Scientist: The target is a nucleic acid-binding protein from Pseudanabaena, possibly just one domain of it. Where is the site?

Colleague: On a largely helical surface, with some loop and strand residues. All structures and binding effects here come from prediction, not measurement.

Scientist: The target sequence is: MSLWILDTNHIRYLQNSHPNILKRLVVANPKDVAITDITAEEQIRGWLKFMDVKSERCVWAYKGFRDTLAYLGTINILNFDENAYQIYLDLKKQLTNRVGTKDLQIAAIALSVGGIVVTSNYKDFGQVPNLPIEDWTL

The starting binder, a nanobody, is: QVQLVESGGGLVRPGGSLRLSCAASGSLFWFPKMGWYRQAPGKQRELVARIKSDGSTNYADSVKGRFTISRDNAKNAVYLQMNSLKPEDTAVYYCNALFKFFVTIDYWGQGTQVTVSS

Folding the sequences together gives this model.
Amino acid sequence: MSLWILDTNHIRYLQNSHPNILKRLVVANPKDVAITDITAEEQIRGWLKFMDVKSERCVWAYKGFRDTLAYLGTINILNFDENAYQIYLDLKKQLTNRVGTKDLQIAAIALSVGGIVVTSNYKDFGQVPNLPIEDWTL
Amino acid sequence: QVQLVESGGGLVRPGGSLRLSCAASGSLFWFPKMGWYRQAPGKQRELVARIKSDGSTNYADSVKGRFTISRDNAKNAVYLQMNSLKPEDTAVYYCNALFKFFVTIDYWGQGTQVTVSS
């Protein structure tokens, strides 16, 4: 049983109408597709820059933030929990500074649950030992 | 790309029945809303029936009691059973599906002609 974990860039590509990601996604069952807390954080962070009471778009920004929180509650989001944290520490020691912190966190979550990271960044994720990788942009 | 393919249209006499089918190229679980719209010549496209992933339905007043929408997630299909057809039901019928995963996209089929005529 496969669990596909889309990295942050795959979500960005999907939001920018990438046809190959969408094509591959719709043949999968939603229960087998996930994102991580790392990607959920990025989605929320995208609203924070507009949530300024001095902005003409302030009300729109707070509504977008609320709608995003509600939406995230409906999808499969994997937690950066204690197991993932311990794997992250091992990976950081093993790989030093060769892979960025957020990518190591995603990789650690994937390893902790036996999932497949869906990414186009094989240069970084490929350095993680025993990590299954697929690229849905191809 | 998601594809929606309608079938089941045709020519039928008043009082007759037709069953429209709409097949999706992927899991229906990605589509919280699916439905049927129709467009007669010279008229705006109008909602006929909608079904949500939880099974709840909504019908245009003009078809209530005569049309039934259903979805079959195992077959990735949505159906419109049309009974007691009238000449005013003559139109091109379009399948519509709302995809939702970090984007919201409306997909439309090519349409299937339904003609109710003596």

Numbering runs sequentially along each chain, with no antibody scheme. The first trial is Phe102→Lys in CDR3, where the ring packs against target Ile11, Gln15, Ile35, Gln43, Tyr71, Leu72 and Ile75. Is that likely to strengthen binding?

Colleague: No, it probably weakens it greatly, so the starting design stays. No reliable binding pose emerges. Burying a charge among these mostly nonpolar side chains is presumably costly.

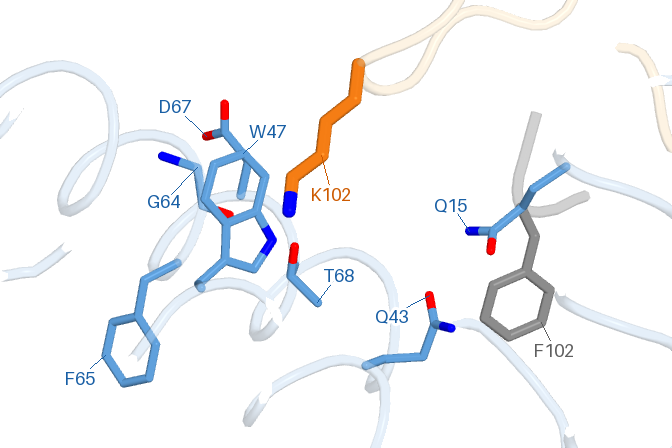
Phe102→Lys overlaid on the earlier pose near target Gln15, Gln43 and Trp47, with the old side chain gray, the new one orange and target residues blue. Throughout, dashed lines are the polar contacts of just the one model drawn; the description keeps to bonds found in a majority of the models.

Scientist: In CDR1, Phe29 rests on target Pro30. What is the expected effect of Phe29→Ser?

Colleague: It is expected to enhance binding, and this becomes the best design so far. Serine still touches Pro30, so the ring seems unnecessary, though the contacts don't explain the gain.

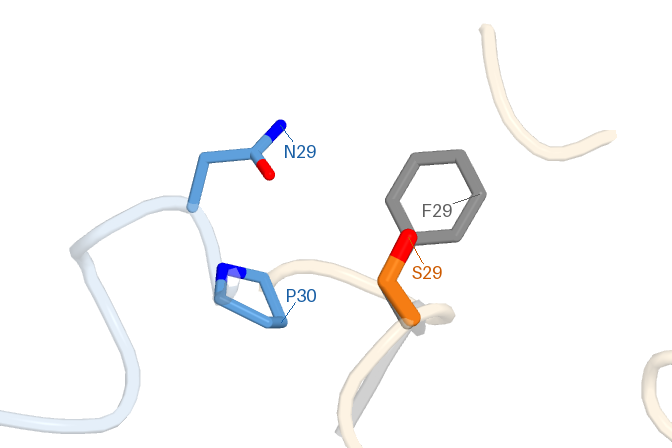
Phe29→Ser beside target Asn29 and Pro30.

Scientist: In CDR3, Phe101 lies against target Ile11, Leu14, Leu25 and Ile75. Would Phe101→Ala tighten or loosen the grip?

Colleague: Loosen it, by prediction, so Phe101 stays. Alanine makes no lasting contact, and binder Phe102 trades target Gln15 and Gln43 packing for Leu14 and Leu25. A methyl group probably cannot fill this hydrophobic space.

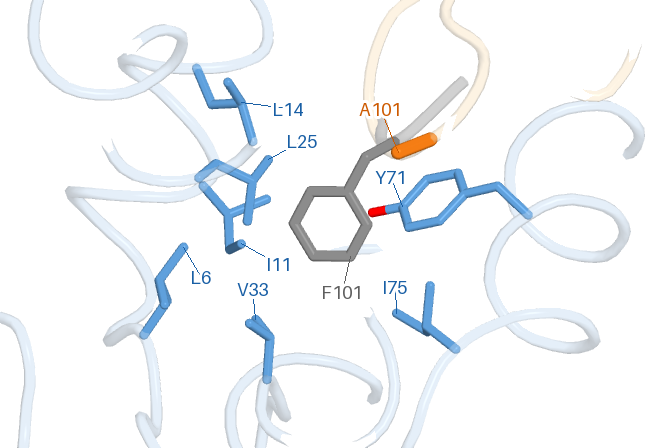
Phe101→Ala among target Ile11, Leu14, Leu25 and Ile75.

Scientist: Its neighbour Lys100 leans on target Tyr71. How does Lys100→Phe change affinity?

Colleague: It probably raises it, and the edit is kept. The ring reaches target Ala70 and Thr74 as well as Tyr71, whose backbone hydrogen bond passes from binder Phe102 to Thr104. Either the broader packing or the removal of the charge could help.

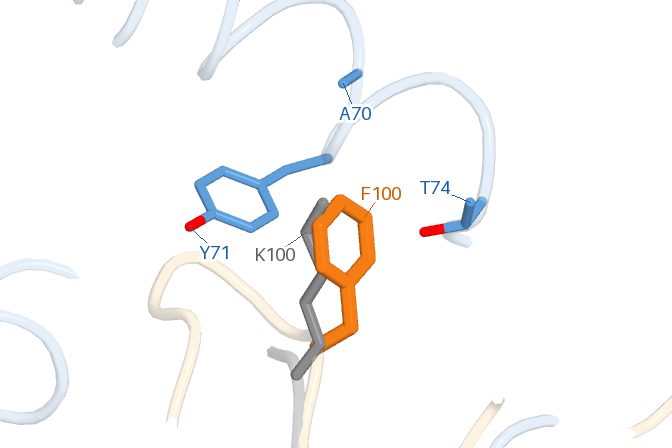
Lys100→Phe against target Ala70, Tyr71 and Thr74.

Scientist: CDR1's Trp30 covers target Leu25, Val26, Pro30 and Val33, and hydrogen-bonds to the backbone of Leu25 and Ala28. Is Trp30→Phe likely to strengthen binding?

Colleague: No, it probably weakens it, and tryptophan stays. Phenylalanine retains only the Pro30 contact. It is smaller and lacks the indole NH, which plausibly costs both packing and hydrogen bonding.

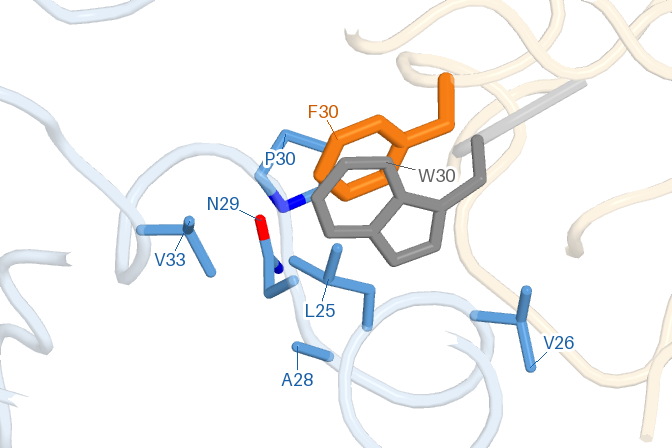
Trp30→Phe near target Leu25, Val26, Ala28, Pro30 and Val33.

Scientist: Next is Ser27→Glu + Phe99→Leu + Phe101→Tyr. Ser27 shares a backbone hydrogen bond with target Val26, Phe99 packs on target Leu22, Leu25 and Val26, and Phe101 sits in its hydrophobic patch. What effect is expected?

Colleague: Binding is expected to diminish sharply, so none is kept. The complex has no dependable pose. A new charge, a smaller side chain or a buried hydroxyl could each hurt, and this trial cannot separate them.

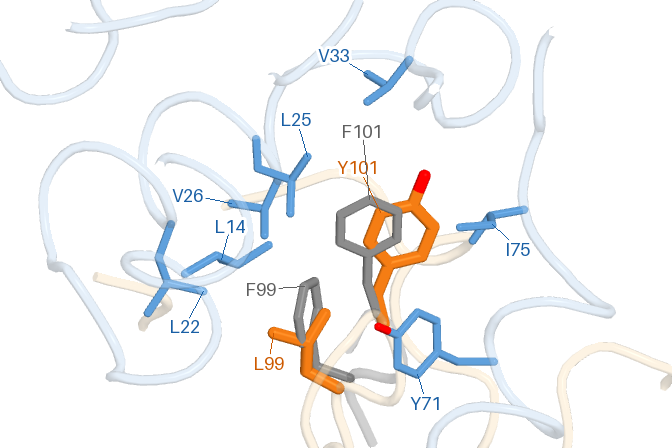
Phe99→Leu and Phe101→Tyr near target Leu14, Leu22, Leu25, Val26 and Ile75.

Scientist: Back to Phe102, nestled among target Ile11, Ile35, Tyr71, Leu72 and their neighbours. Would Phe102→Gly tighten or loosen the grip?

Colleague: It is predicted to loosen it greatly, and is dropped. Again no convincing pose is found. Glycine adds no charge, so losing the ring is probably damaging in itself, and may account for much of the lysine result too.

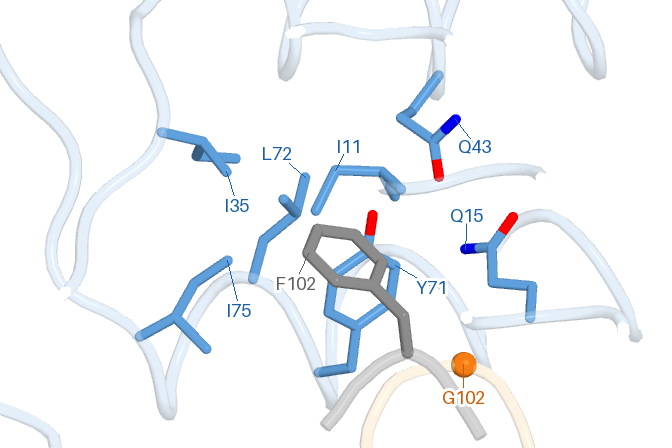
Phe102→Gly amid target Ile11, Gln15, Ile35, Gln43, Tyr71, Leu72 and Ile75.

Scientist: Now Gly26→Ile + Ser29→Leu + Thr104→Asp. In CDR1, Gly26 grazes target Val26 and Ser29 touches target Pro30, while CDR3's Thr104 hydrogen-bonds to target Tyr71. How does affinity change?

Colleague: It probably rises, and all three enter the best design so far. Ile26 packs on target Val26, Leu29 on Pro30, and Asp104 both packs against and hydrogen-bonds to Tyr71. Binder Val103 and Ile105 pick up target Leu14 and Leu22, while the hydrogen bonds from Ser27 to target Val26 and from Trp30 to target Leu25 disappear. Added nonpolar packing may outweigh those losses, but this trial alone credits no single edit.

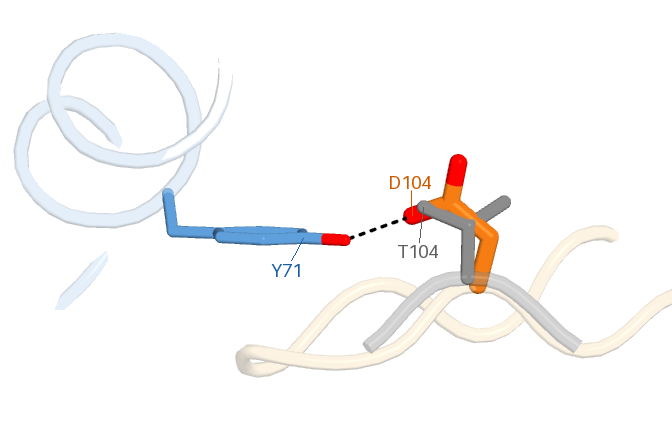
Thr104→Asp beside target Tyr71.

Scientist: CDR3's Phe99 now lies on target Leu22 and Val26. Is Phe99→Val likely to strengthen binding?

Colleague: No, it probably weakens it severely, so Phe99 remains. The binder has no trustworthy placement. Valine is hydrophobic too, but is likely too short to span this stretch of helix.

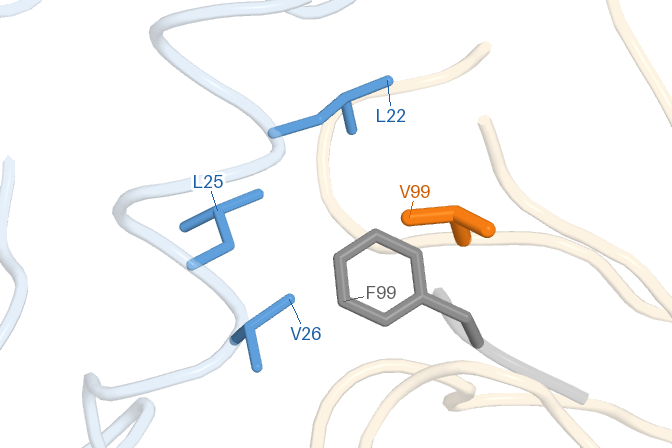
Phe99→Val near target Leu22, Leu25 and Val26.

Scientist: Tyr107, at the end of CDR3, only brushes target Leu22. What is the expected effect of Tyr107→Asn?

Colleague: It is expected to diminish binding greatly, and is discarded. Asparagine has no steady partner on the target, and the pose shifts: binder Phe100 leaves target Ala70 and Tyr71, and Phe102 leaves Ile11. So faint an original contact hardly explains this; perhaps tyrosine supports the loop's shape.

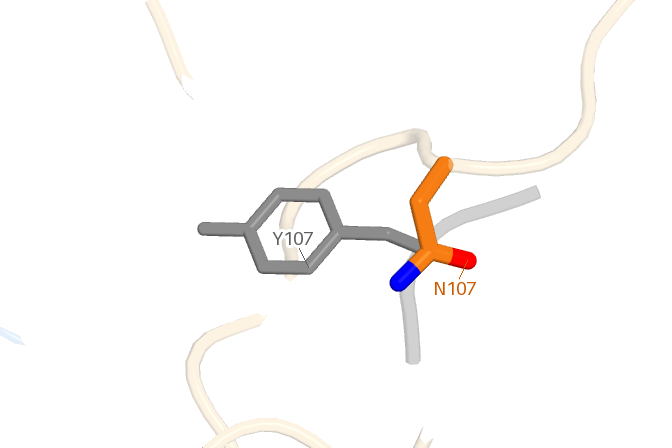
Tyr107→Asn with the old binder overlaid on the new pose, and no target residue near enough to draw.

Scientist: Binder Ile26 packs on target Val26. Would the reversal Ile26→Gly tighten or loosen the grip?

Colleague: Loosen it greatly, the prediction says, so isoleucine stays. Glycine scarcely reaches Val26. The Ser27 and Trp30 hydrogen bonds return, but packing on target Leu14, Val33 and Tyr71 is reduced. This isolates Ile26 as valuable in this design, probably through its own contact and the way it seats the binder.

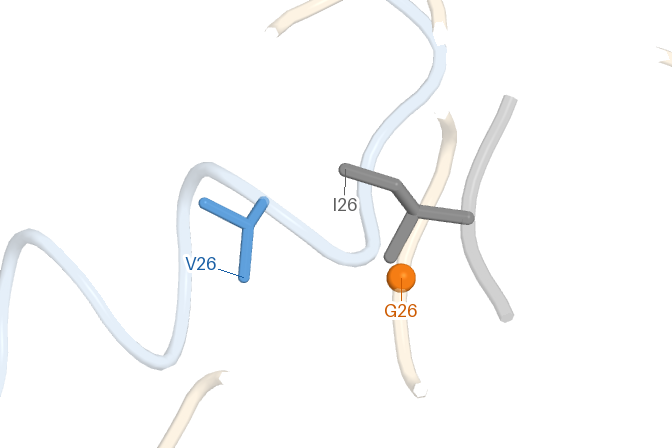
Ile26→Gly beside target Val26.

Scientist: Phe100 rests on target Ala70 and Tyr71. How does Phe100→Gly change affinity?

Colleague: It probably leaves it about unchanged, and the best design so far keeps Phe100. Glycine only skims Tyr71, while binder Asp104 gains a backbone hydrogen bond to that residue, which may compensate. The ring looks dispensable here, so the earlier gain may have come from removing lysine.

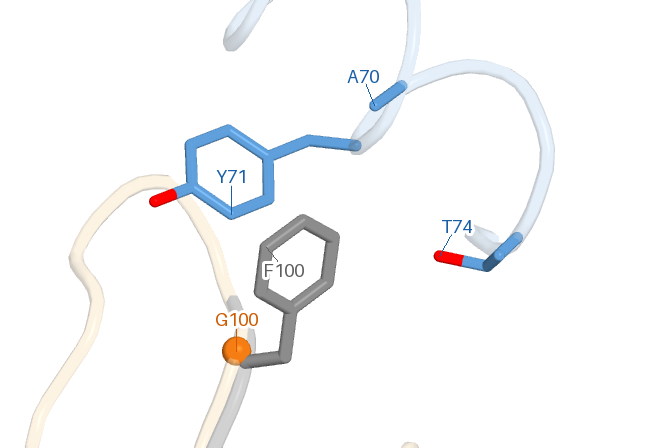
Phe100→Gly near target Ala70, Tyr71 and Thr74.

Scientist: Trp30 still covers target Leu25, Val26, Pro30 and Val33, and bonds to the Ala28 backbone. Is Trp30→Pro likely to strengthen binding?

Colleague: No, it probably weakens it drastically, and is not kept. No credible pose remains. Like phenylalanine, proline lacks the indole's breadth and hydrogen-bond donor, and it may also distort CDR1.

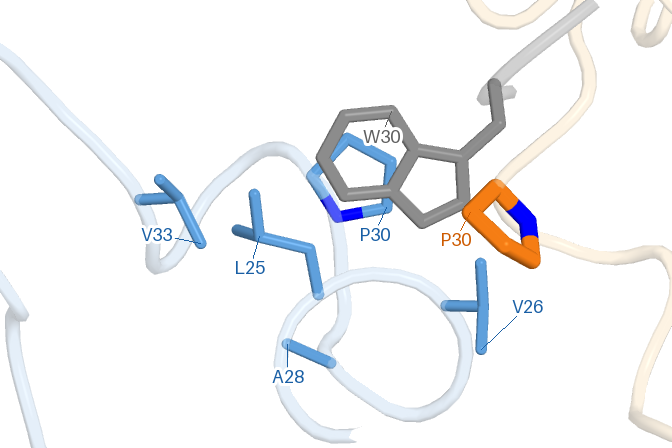
Trp30→Pro near target Leu25, Val26, Ala28, Pro30 and Val33.

Scientist: Next comes Ile26→Gly + Phe102→Leu + Val103→Phe. Ile26 meets target Val26, Phe102 fills its pocket by target Ile11 and Tyr71, and Val103 touches target Leu14 and Gln15. What effect is expected?

Colleague: Binding is expected to fall steeply, and the set is dropped. Gly26 makes only glancing contact, Leu102 holds just target Ile11, Tyr71 and Ile75, and Phe103 meets the same partners as valine. Ile26→Gly causes a large predicted loss by itself, so the other edits cannot be judged separately.

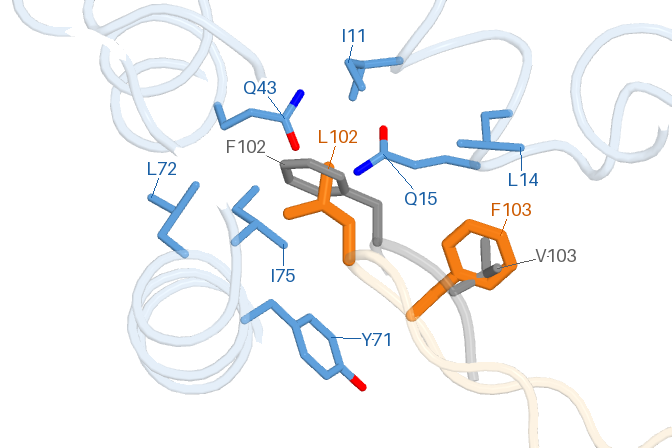
Phe102→Leu and Val103→Phe among target Ile11, Leu14, Gln15, Tyr71 and Ile75.

Scientist: Consider Phe100→Ser + Phe102→Leu + Asp104→Ser. All the old residues touch target Tyr71, with Phe100 also on Ala70 and Phe102 in its pocket. Would this tighten or loosen the grip?

Colleague: It is modelled to loosen it greatly, so nothing carries forward. Neither serine keeps a steady contact, and Leu102 reaches only target Ile11, Leu14 and Tyr71. An underfilled pocket would fit the other results at position 102, but the lost Asp104 hydrogen bond could matter too.

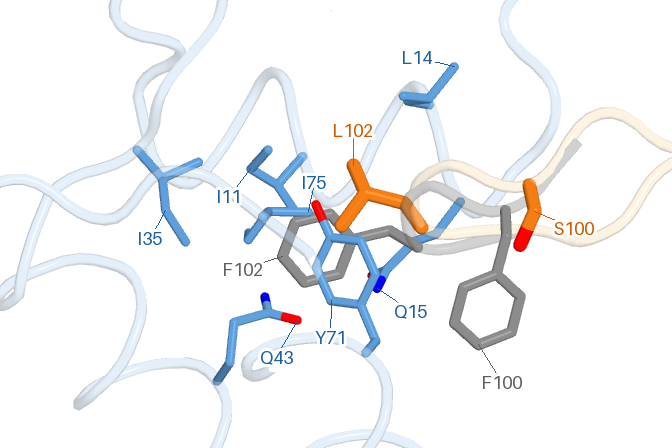
Phe100→Ser and Phe102→Leu near target Ile11, Leu14, Tyr71 and Ile75.

Scientist: Which design is best overall?

Colleague: The one carrying Gly26→Ile + Phe29→Leu + Lys100→Phe + Thr104→Asp. It is predicted to bind far better than the start, with a confidently modelled interface.

Its sequence is: QVQLVESGGGLVRPGGSLRLSCAASISLLWFPKMGWYRQAPGKQRELVARIKSDGSTNYADSVKGRFTISRDNAKNAVYLQMNSLKPEDTAVYYCNALFFFFVDIDYWGQGTQVTVSS

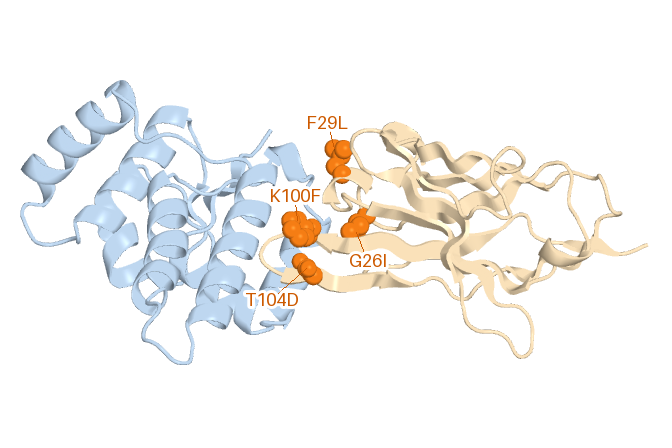
The final complex, with the target pale blue, the binder pale orange and side chains that differ from the start as orange spheres.

Scientist: So what does this target want from a binder?

Colleague: The predictions favor large hydrophobic side chains from CDR3: Phe102 in the pocket lined by target Ile11, Ile35, Tyr71, Leu72 and Ile75, Phe101 against target Leu14 and Leu25, and Phe99 on target Leu22 and Val26. From CDR1 they favor Trp30, which combines broad packing with a hydrogen bond to the target backbone, and Ile26 against target Val26.

Positions 29 and 100 appear more tolerant, though lysine is disfavored at 100. Asp104 suits target Tyr71, but its own contribution is not isolated. The predictions argue against shrinking the main hydrophobic residues, putting lysine at 102 or proline at 30, and assuming that a residue with little target contact, such as Tyr107, is free to change.